# Side-chain edits at the interface of a nanobody and an HNH endonuclease domain protein

The starting design was a nanobody (VHH) modelled against an HNH endonuclease domain protein, with its three CDR loops and part of its framework resting on the target. All structures and binding effects described here were computed, and none was measured.

Target sequence: MVRKTLNTSRWKRLRNYVMARDGYRCQESLRYGQSVPAEMVHHIYPVREYPELEFVAWNLVALSNYQHNKMHNRNTDEITKKGKEWQKRKKREFEKFYSTPPLKN

Starting binder: EVQLVESGGGLVQPGGSLRLSCAASGFTLSDNIMSWVRQAPGKGLEWIGRINQGGRTLYNPSLESLVTISRDNSKNTLYLQMNSLRAEDTATYYCARLDLTPPPPTSGPHFDVWGQGTTVTVSS

A model of the two together, with the target as the first chain:
Amino acid sequence: MVRKTLNTSRWKRLRNYVMARDGYRCQESLRYGQSVPAEMVHHIYPVREYPELEFVAWNLVALSNYQHNKMHNRNTDEITKKGKEWQKRKKREFEKFYSTPPLKN
Amino acid sequence: EVQLVESGGGLVQPGGSLRLSCAASGFTLSDNIMSWVRQAPGKGLEWIGRINQGGRTLYNPSLESLVTISRDNSKNTLYLQMNSLRAEDTATYYCARLDLTPPPPTSGPHFDVWGQGTTVTVSS
Repeated sequence: MVRKTLNTSRWKRLRNYVMARDGYRCQESLRYGQSVPAEMVHHIYPVREYPELEFVAWNLVALSNYQHNKMHNRNTDEITKKGKEWQKRKKREFEKFYSTPPLKN
Repeated sequence: EVQLVESGGGLVQPGGSLRLSCAASGFTLSDNIMSWVRQAPGKGLEWIGRINQGGRTLYNPSLESLVTISRDNSKNTLYLQMNSLRAEDTATYYCARLDLTPPPPTSGPHFDVWGQGTTVTVSS
């Protein structure tokens, strides 16, 4: 209960931060010169493979539902070429995350 | 009580190979993301790599050609295979469980269970 409530609150705060950071516009559509509203926040490196990146702001991007649906193949759940391009754009942040000395709790 | 115990360290000559073991008790390895971390004398902690619940590995790029992480679920044991060892690989090697309980977002991985470590010395 308490842990789930903390995660929900932290996620809402982070999602709101990312939406504002991205100007409430779909960042993939903006790459094509189209200003459409963002409708969700997408994990560039998927949480199933990278749970440690779930709450990491550089791993999040605001997208329309239309563009989000193009990030993974609907039938296989595999990341598409378009999804992999977002991972390439964040490669520096990805490598820096895993180069940072770990913290003990 | 959860516990991680590393073993298999020792003295090895440059160019040699070594396999470290990490026995887990009190929890199931395959339900967790597990990592190897090392600390050379007088240096900070260095992340080596991790294996996720599905068995997929990810490595520190500087070490990727030298190490392999695996696990044996029937023995609840994590392994680190190291090859072509050099003097700079002298360190205490720890296995650790990744903490998915959220602290504030950080710039690096965070671990909630650590072993005591096993020491590897690479020397002529």

Residues are numbered sequentially along each chain, not by an antibody scheme. Binder Ile33 in CDR1 and Arg50, Asn52 and Arg56 in CDR2 met the target loop from Glu49 to Glu52. Binder Trp47, Leu58 and Pro109 lay against aromatic residues of a target helix, while framework Val37, Leu45 and Trp114 received the target's C-terminal tail. CDR3 also contacted this tail and reached target Arg3 and Arg10.

Each variant was made from, and compared with, the best design so far, called the template.

## Phe111Trp

The binder bearing Phe111Trp was predicted to engage the target less tightly than the template did. In CDR3, Phe111 had rested against target Pro102 and shared a backbone hydrogen bond with target Asn105. The variant could not be placed reliably, perhaps because the larger indole did not fit beside the tail.

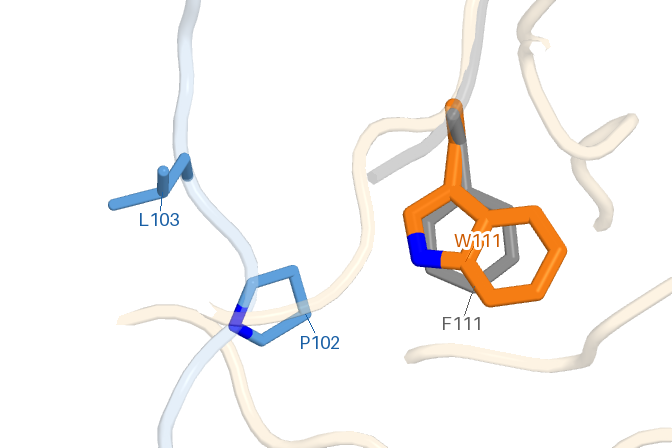
Phe111Trp near target Pro102 and Leu103, with the old side chain in gray, the new one in orange and target residues in blue. Throughout, dashed lines are the polar contacts of just the one model drawn; the text goes by what most predictions agree on, which may be fewer bonds.

## Gly108Trp

The Gly108Trp variant lost predicted affinity. Gly108 in CDR3 had only grazed target Phe97 and Thr100, and no dependable binding geometry emerged with tryptophan. Glycine needs little space and permits unusual backbone angles, either of which may have mattered here.

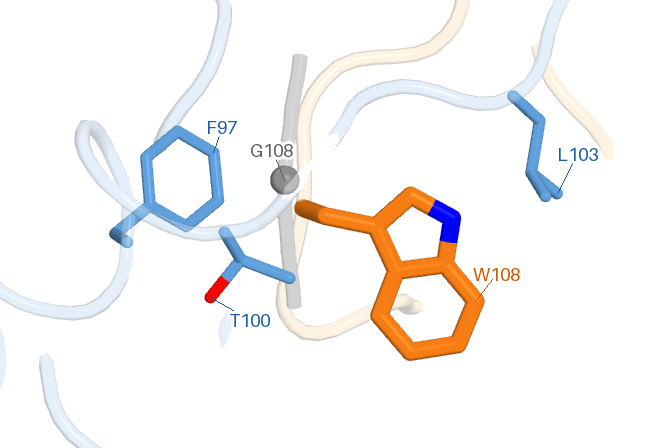
Gly108Trp with target Phe97, Thr100 and Leu103.

## Pro103Gly and Gly108Gln

With the template as the baseline, Pro103Gly plus Gly108Gln lowered computed affinity. Both CDR3 residues had made only light contact, Pro103 with target Arg10 and Gly108 with target Phe97 and Thr100. The new complex was uncertain. Loosening one backbone position and restricting another may have reshaped the loop, but the two effects could not be separated.

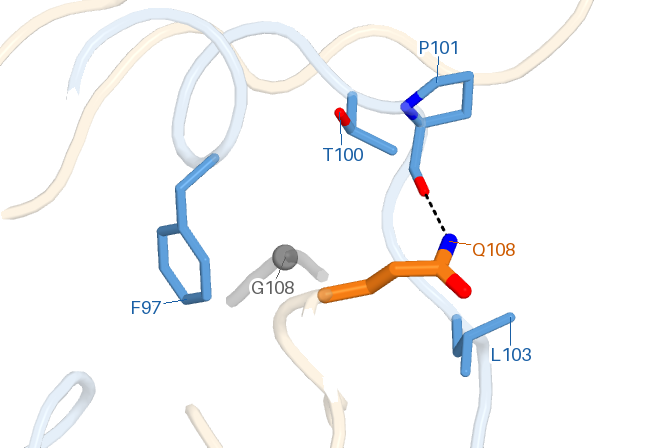
Gly108Gln with target Phe97, Thr100, Pro101 and Leu103.

## Ser107Pro

Taken alone, the Ser107Pro variant was expected to bind more tightly than the template. A backbone hydrogen bond from this CDR3 position to target Thr100 gave way to packing against the same residue. Proline lacks an amide hydrogen to donate, but its ring restricts the backbone and may have held the loop near its bound shape. The edit was carried forward.

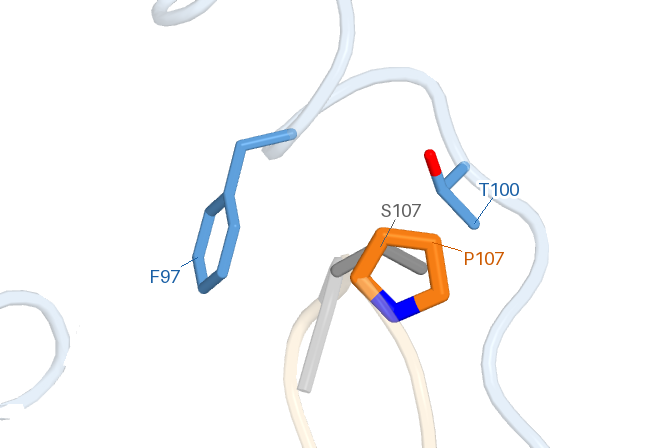
Ser107Pro with target Phe97 and Thr100.

## Pro102Leu and Gly108Leu

Next to the template, the variant with Pro102Leu and Gly108Leu was predicted to bind far worse. The backbone of binder Pro102 had hydrogen-bonded to target Arg10, whereas the variant had no trustworthy placement. Replacing both a proline and a glycine plausibly disturbed CDR3, although neither edit could be blamed alone.

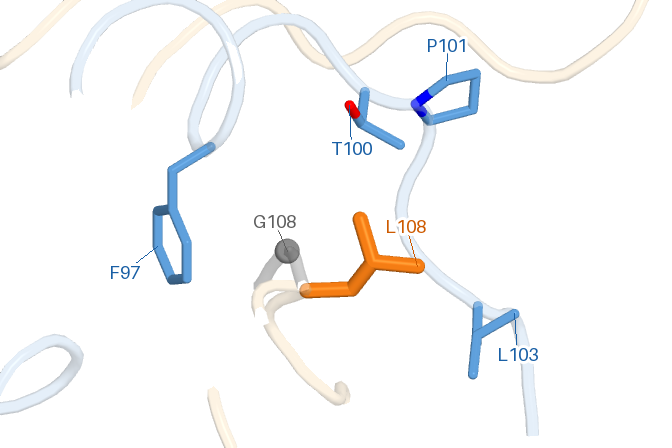
Gly108Leu with target Phe97, Thr100, Pro101 and Leu103.

## Leu100Gln and Pro107Ile

The binder bearing Leu100Gln and Pro107Ile engaged the target less tightly than the template in the prediction. In CDR3, Leu100 had lain against target Pro51 and Glu52, but the polar glutamine merely brushed target Arg10. Isoleucine replaced the proline's packing with faint contact at target Phe97 and Thr100. Either loss could have contributed.

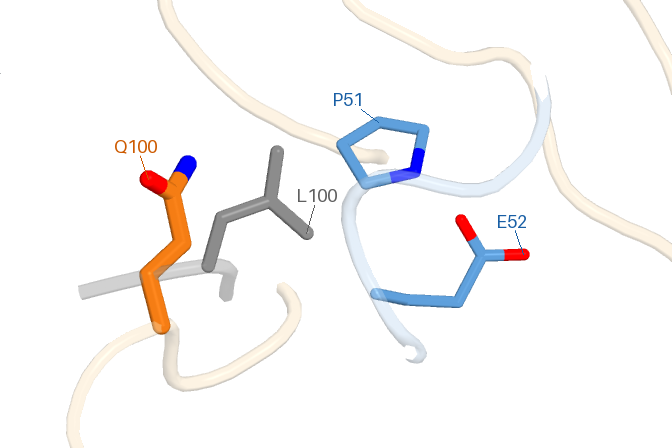
Leu100Gln with target Pro51 and Glu52.

## Leu58Ser

The Leu58Ser variant lost a great deal of predicted affinity. Leu58 in CDR2 had nestled against target Tyr50, Phe94 and Tyr98, an aromatic patch formed by loop and helix together. Serine is small and polar and probably could not cover those rings, and the resulting complex was unreliable.

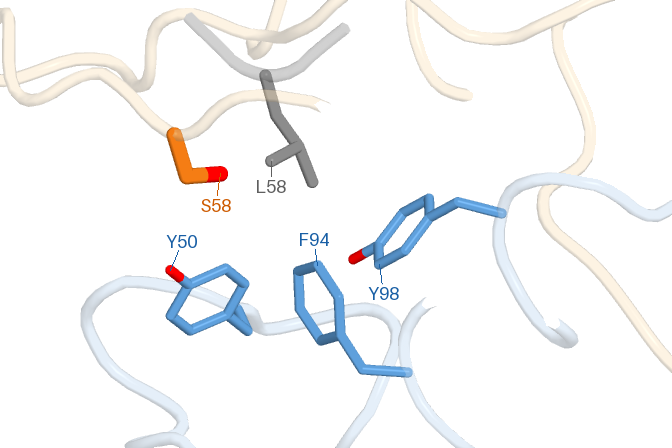
Leu58Ser with target Tyr50, Phe94 and Tyr98.

## Pro109Trp

Relative to the template, Pro109Trp lowered computed affinity. Pro109 in CDR3 had leaned on target Phe97. Tryptophan kept that contact, reached target Glu52, Tyr98 and Pro102, and formed a backbone hydrogen bond with target Leu103. Binder Trp47 also gained contact with target Pro102. These additions did not explain the decline, which may reflect the loss of proline's backbone constraint.

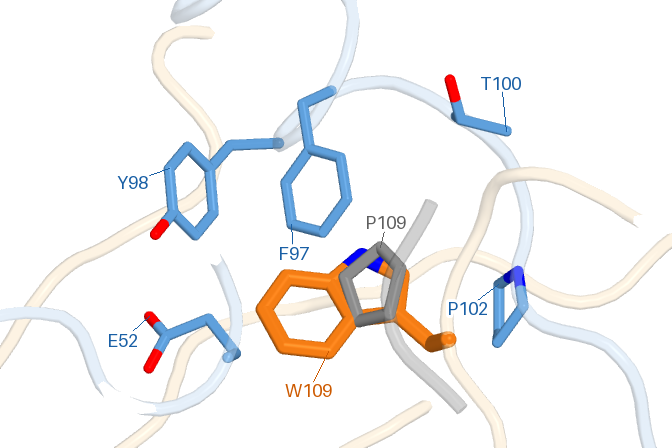
Pro109Trp with target Glu52, Phe97, Tyr98, Thr100 and Pro102.

## Asn52Thr and Leu98Asp

Taken together, Asn52Thr and Leu98Asp were expected to give tighter binding than the template. In CDR2, Asn52 had hydrogen-bonded to the backbone of target Glu49. Threonine instead sat against target Pro51, whose nonpolar ring may suit its methyl group. In CDR3, both leucine and aspartate at position 98 scarcely reached target Glu52.

Elsewhere, binder Leu58 lost contact with target Phe94, binder Leu100 left target Pro51 and Glu52, and binder Arg97 approached the like-charged target Arg3. These shifts offered no clear explanation for the gain, and neither edit was isolated. Both were carried forward.

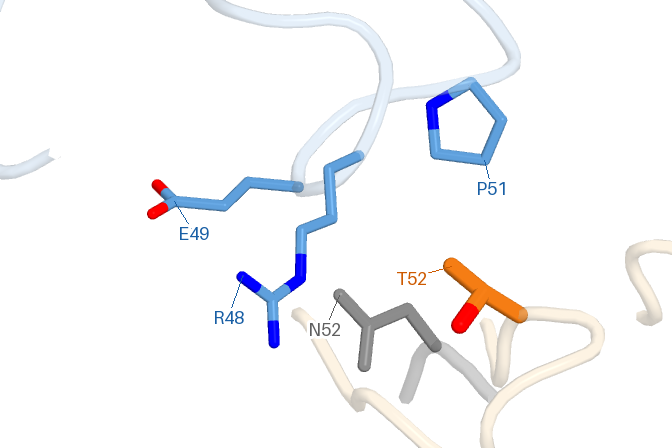
Asn52Thr with target Arg48, Glu49 and Pro51.

## Leu100Asp

Next to the new template, the Leu100Asp variant was predicted to bind far worse. Binder Leu100 now lay against target Arg3, and aspartate kept that contact while adding a salt bridge, so the contacts alone did not account for the loss. Stripping water from a carboxylate may have cost more than the ion pair returned, particularly with binder Asp98 nearby in the loop.

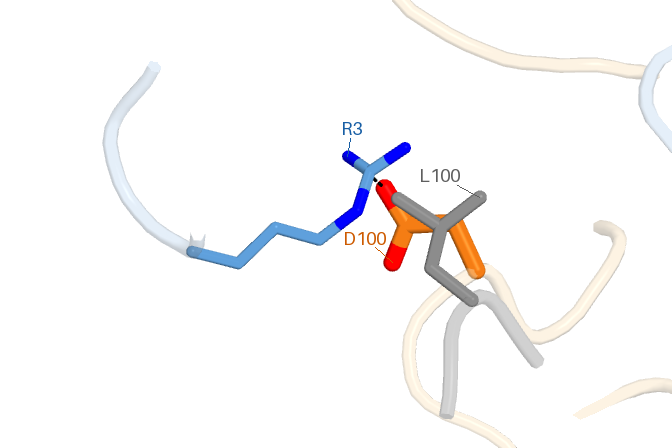
Leu100Asp with target Arg3.

## Thr52Ala and Pro107Asn

The binder bearing Thr52Ala and Pro107Asn was modelled as engaging the target less tightly than the template. Alanine still met target Pro51, and Asn107 replaced the proline's now glancing contacts with a backbone hydrogen bond to target Thr100, like the one serine had made. A smaller nonpolar surface at position 52 or a looser backbone at 107 may have outweighed that bond.

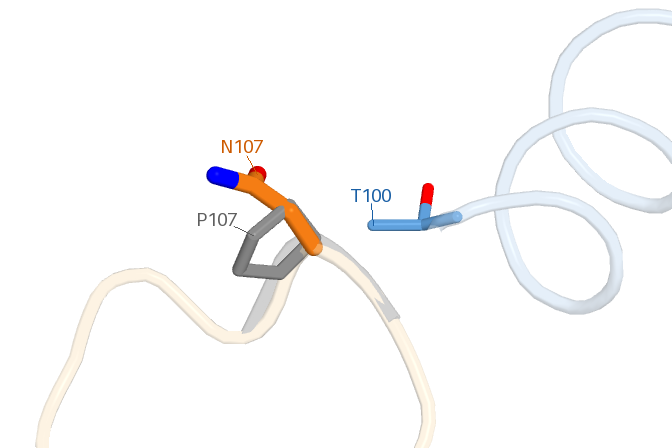
Pro107Asn with target Thr100.

## Pro109Val

The Pro109Val variant suffered a large loss of predicted affinity. Proline had rested on target Phe97, but valine yielded no credible complex. Because the two residues are nonpolar and similar in size, the result suggested that the ring's shape or backbone restraint mattered more than hydrophobicity.

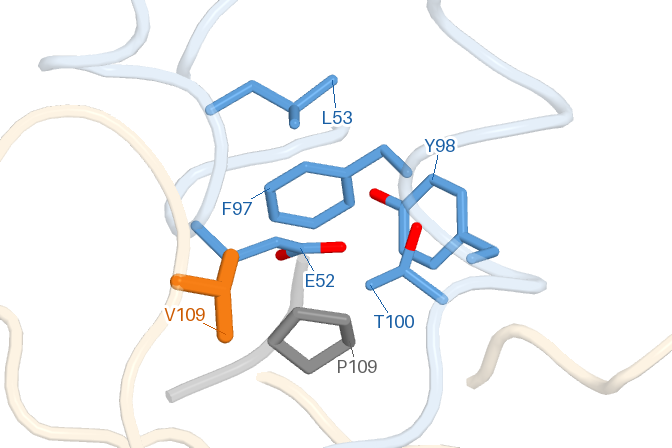
Pro109Val laid onto the template's pose, with target Glu52, Phe97, Tyr98 and Thr100.

## Pro109Ile

Against the template, Pro109Ile sharply lowered computed affinity. The binder again could not be positioned with confidence, leaving the contact with target Phe97 unresolved. Isoleucine, like valine, branches next to the backbone and may have suited this bend poorly.

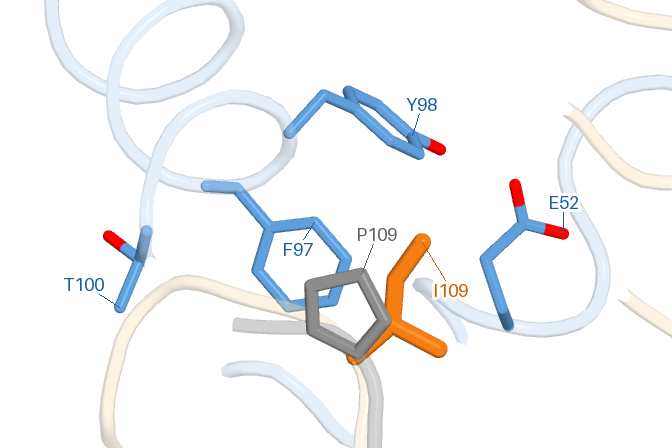
Pro109Ile laid onto the template's pose, with target Glu52, Phe97, Tyr98 and Thr100.

## Thr52Leu and Thr101Tyr

Taken together, Thr52Leu and Thr101Tyr were expected to give far weaker binding than the template. Binder Thr52 had lain on target Pro51, while Thr101 in CDR3 had skimmed target Arg3, Asn7 and Arg10. No reliable arrangement was found for the variant. Both edits added bulk, and either might have crowded the interface.

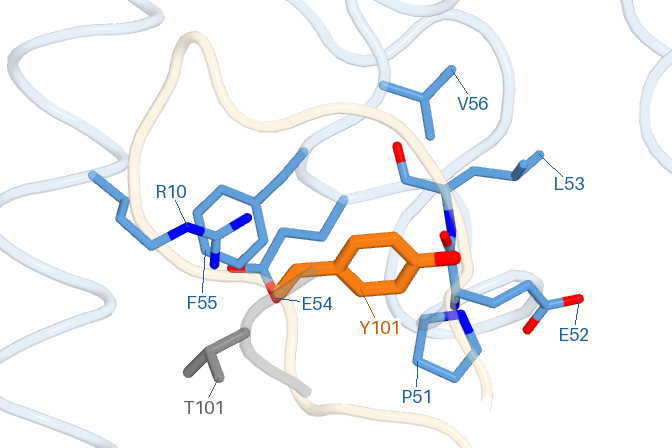
Thr101Tyr laid onto the template's pose, with target Arg10 and Pro51 through Val56.

## Pro107Asp

Next to the template, the Pro107Asp variant was predicted to bind far worse. Proline had lightly touched target Lys96, Phe97 and Thr100, and aspartate made a backbone hydrogen bond to Thr100. Binder Arg56 gained a salt bridge with target Glu49, binder Tyr94 hydrogen-bonded to target Lys104, and binder Arg97 was no longer close to target Arg3. These apparently favorable changes left the loss unexplained, though it was consistent with a role for proline in shaping the loop.

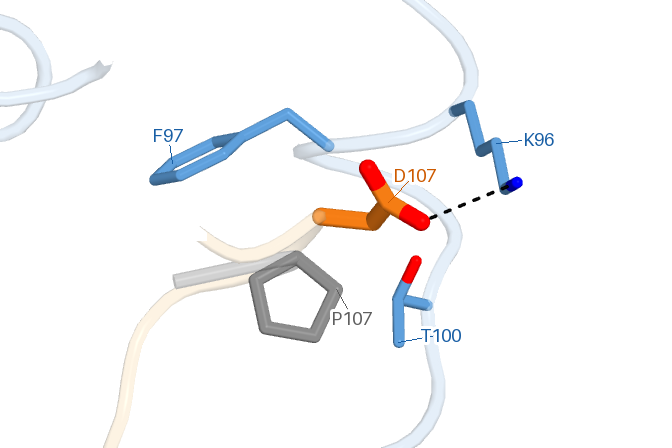
Pro107Asp with target Lys96, Phe97 and Thr100.

## Pro107Trp

The binder bearing Pro107Trp was predicted to engage the target far less tightly than the template. Tryptophan pressed against target Lys96, which proline had only brushed, and the binder shifted on the target. Binder Ile33 lost its contact with target Glu52, and binder Arg97 parted from target Arg3. Exchanging a compact ring for a bulky side chain may have unseated the wider interface.

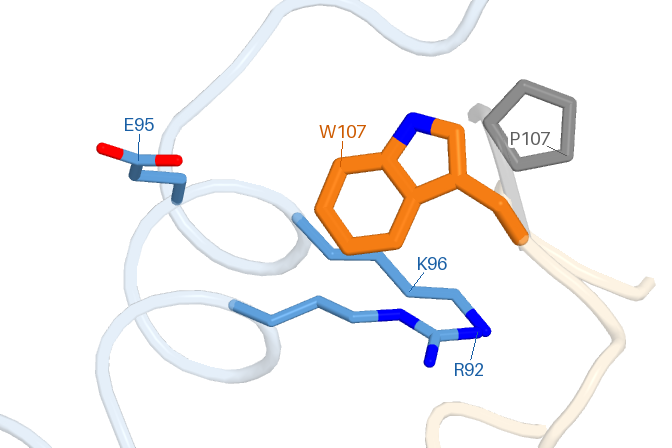
Pro107Trp with the old binder laid onto the new pose, near target Arg92, Glu95 and Lys96.

## Pro104Phe

The Pro104Phe variant gained predicted affinity. In the template, Pro104 of CDR3 had no consistent target contact. Phenylalanine reached Leu14 on a target helix, and binder Arg50 gained packing against target Glu52. The longer aromatic side chain probably covered nonpolar surface beyond the reach of proline. The edit was carried forward.

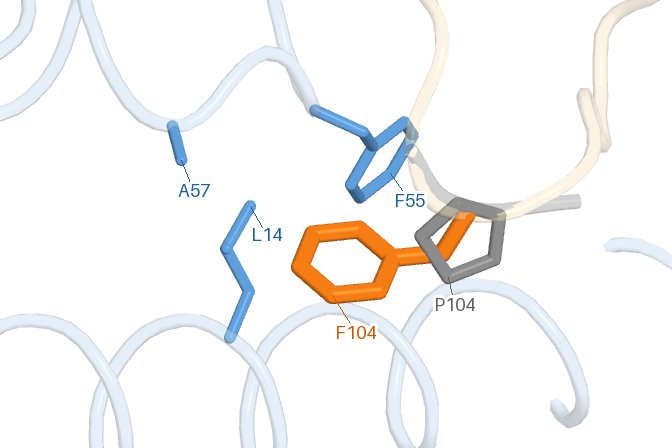
Pro104Phe with target Leu14, Phe55 and Ala57.

## Arg50Phe and Leu100Tyr

With the updated template as the baseline, Arg50Phe plus Leu100Tyr greatly lowered computed affinity. Binder Arg50 had hydrogen-bonded to the backbone of target Glu49 and lain along target Glu52 in a salt bridge, while binder Leu100 had met target Arg3. The variant's placement was uncertain. Phenylalanine can supply neither polar interaction, although the tyrosine may also have contributed.

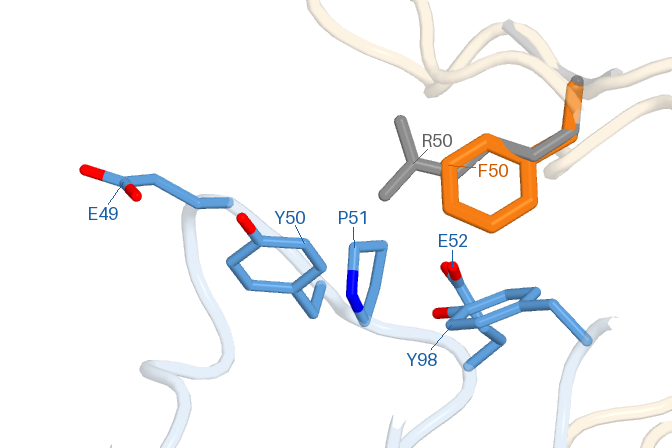
Arg50Phe laid onto the template's pose, with target Glu49 through Glu52 and Tyr98.

## Arg50Tyr

Taken alone, the Arg50Tyr variant was expected to bind far less tightly than the template. Replacing the arginine was enough to leave no dependable complex, even with Leu100 retained. Tyrosine can donate a hydrogen bond, but the acidic loop bearing target Glu49 and Glu52 apparently favored arginine's positive charge and flexible reach.

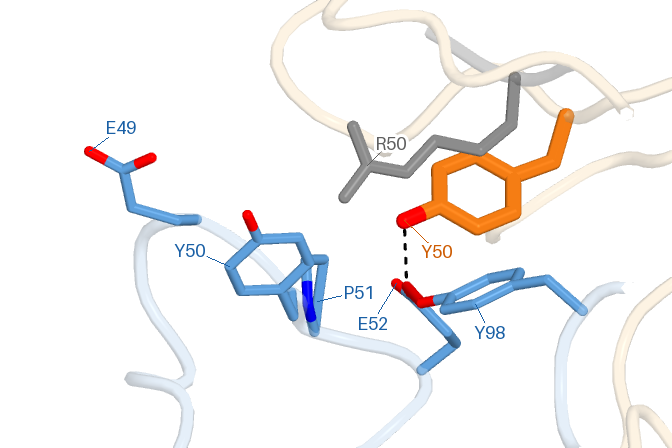
Arg50Tyr with target Glu49 through Glu52 and Tyr98.

## The design with Asn52Thr, Leu98Asp, Pro104Phe and Ser107Pro

The best design in the series combined these four edits. It was predicted to bind far better than the starting design, and its interface was modelled with confidence.

Final binder: EVQLVESGGGLVQPGGSLRLSCAASGFTLSDNIMSWVRQAPGKGLEWIGRITQGGRTLYNPSLESLVTISRDNSKNTLYLQMNSLRAEDTATYYCARDDLTPPFPTPGPHFDVWGQGTTVTVSS

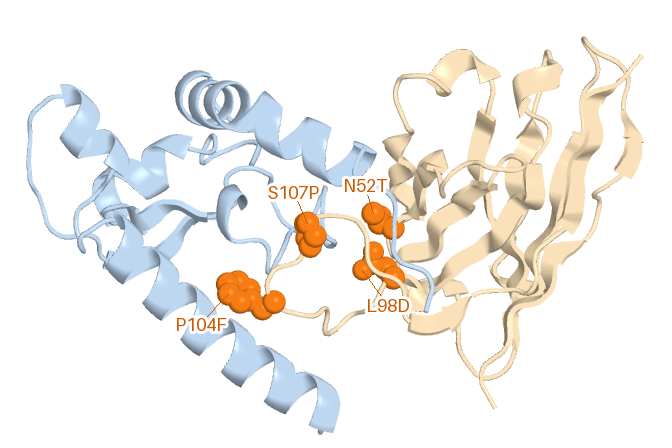
The whole final complex, with the target in pale blue, the binder in pale orange and the side chains that differ from the start as orange spheres.

## What the predictions favored against this target

At the target's acidic loop, the predictions favored arginine at binder position 50, paired with target Glu52 and the backbone of Glu49. Binder Ile33 and Thr52 covered target Pro51, although Thr52 was favored only as a pair with Asp98.

Elsewhere the preferred side chains were mostly nonpolar: binder Leu58 on target Tyr50 and Tyr98, binder Phe104 on target Leu14, and binder Leu100 along target Arg3. Binder Phe111 joined framework Val37, Leu45 and Trp114 around target Pro102, though those framework positions were never varied. Within CDR3, the predictions favored Pro107, Gly108 and Pro109 beside target Phe97, probably for the shape they gave the loop.

The changes to avoid were an aromatic residue at binder position 50, a small polar one at 58, aspartate at 100, tryptophan at 111, and departures from proline, glycine and proline at 107 to 109. Extra contacts were a poor guide on their own, since several variants added packing, hydrogen bonds or salt bridges and still lost predicted affinity.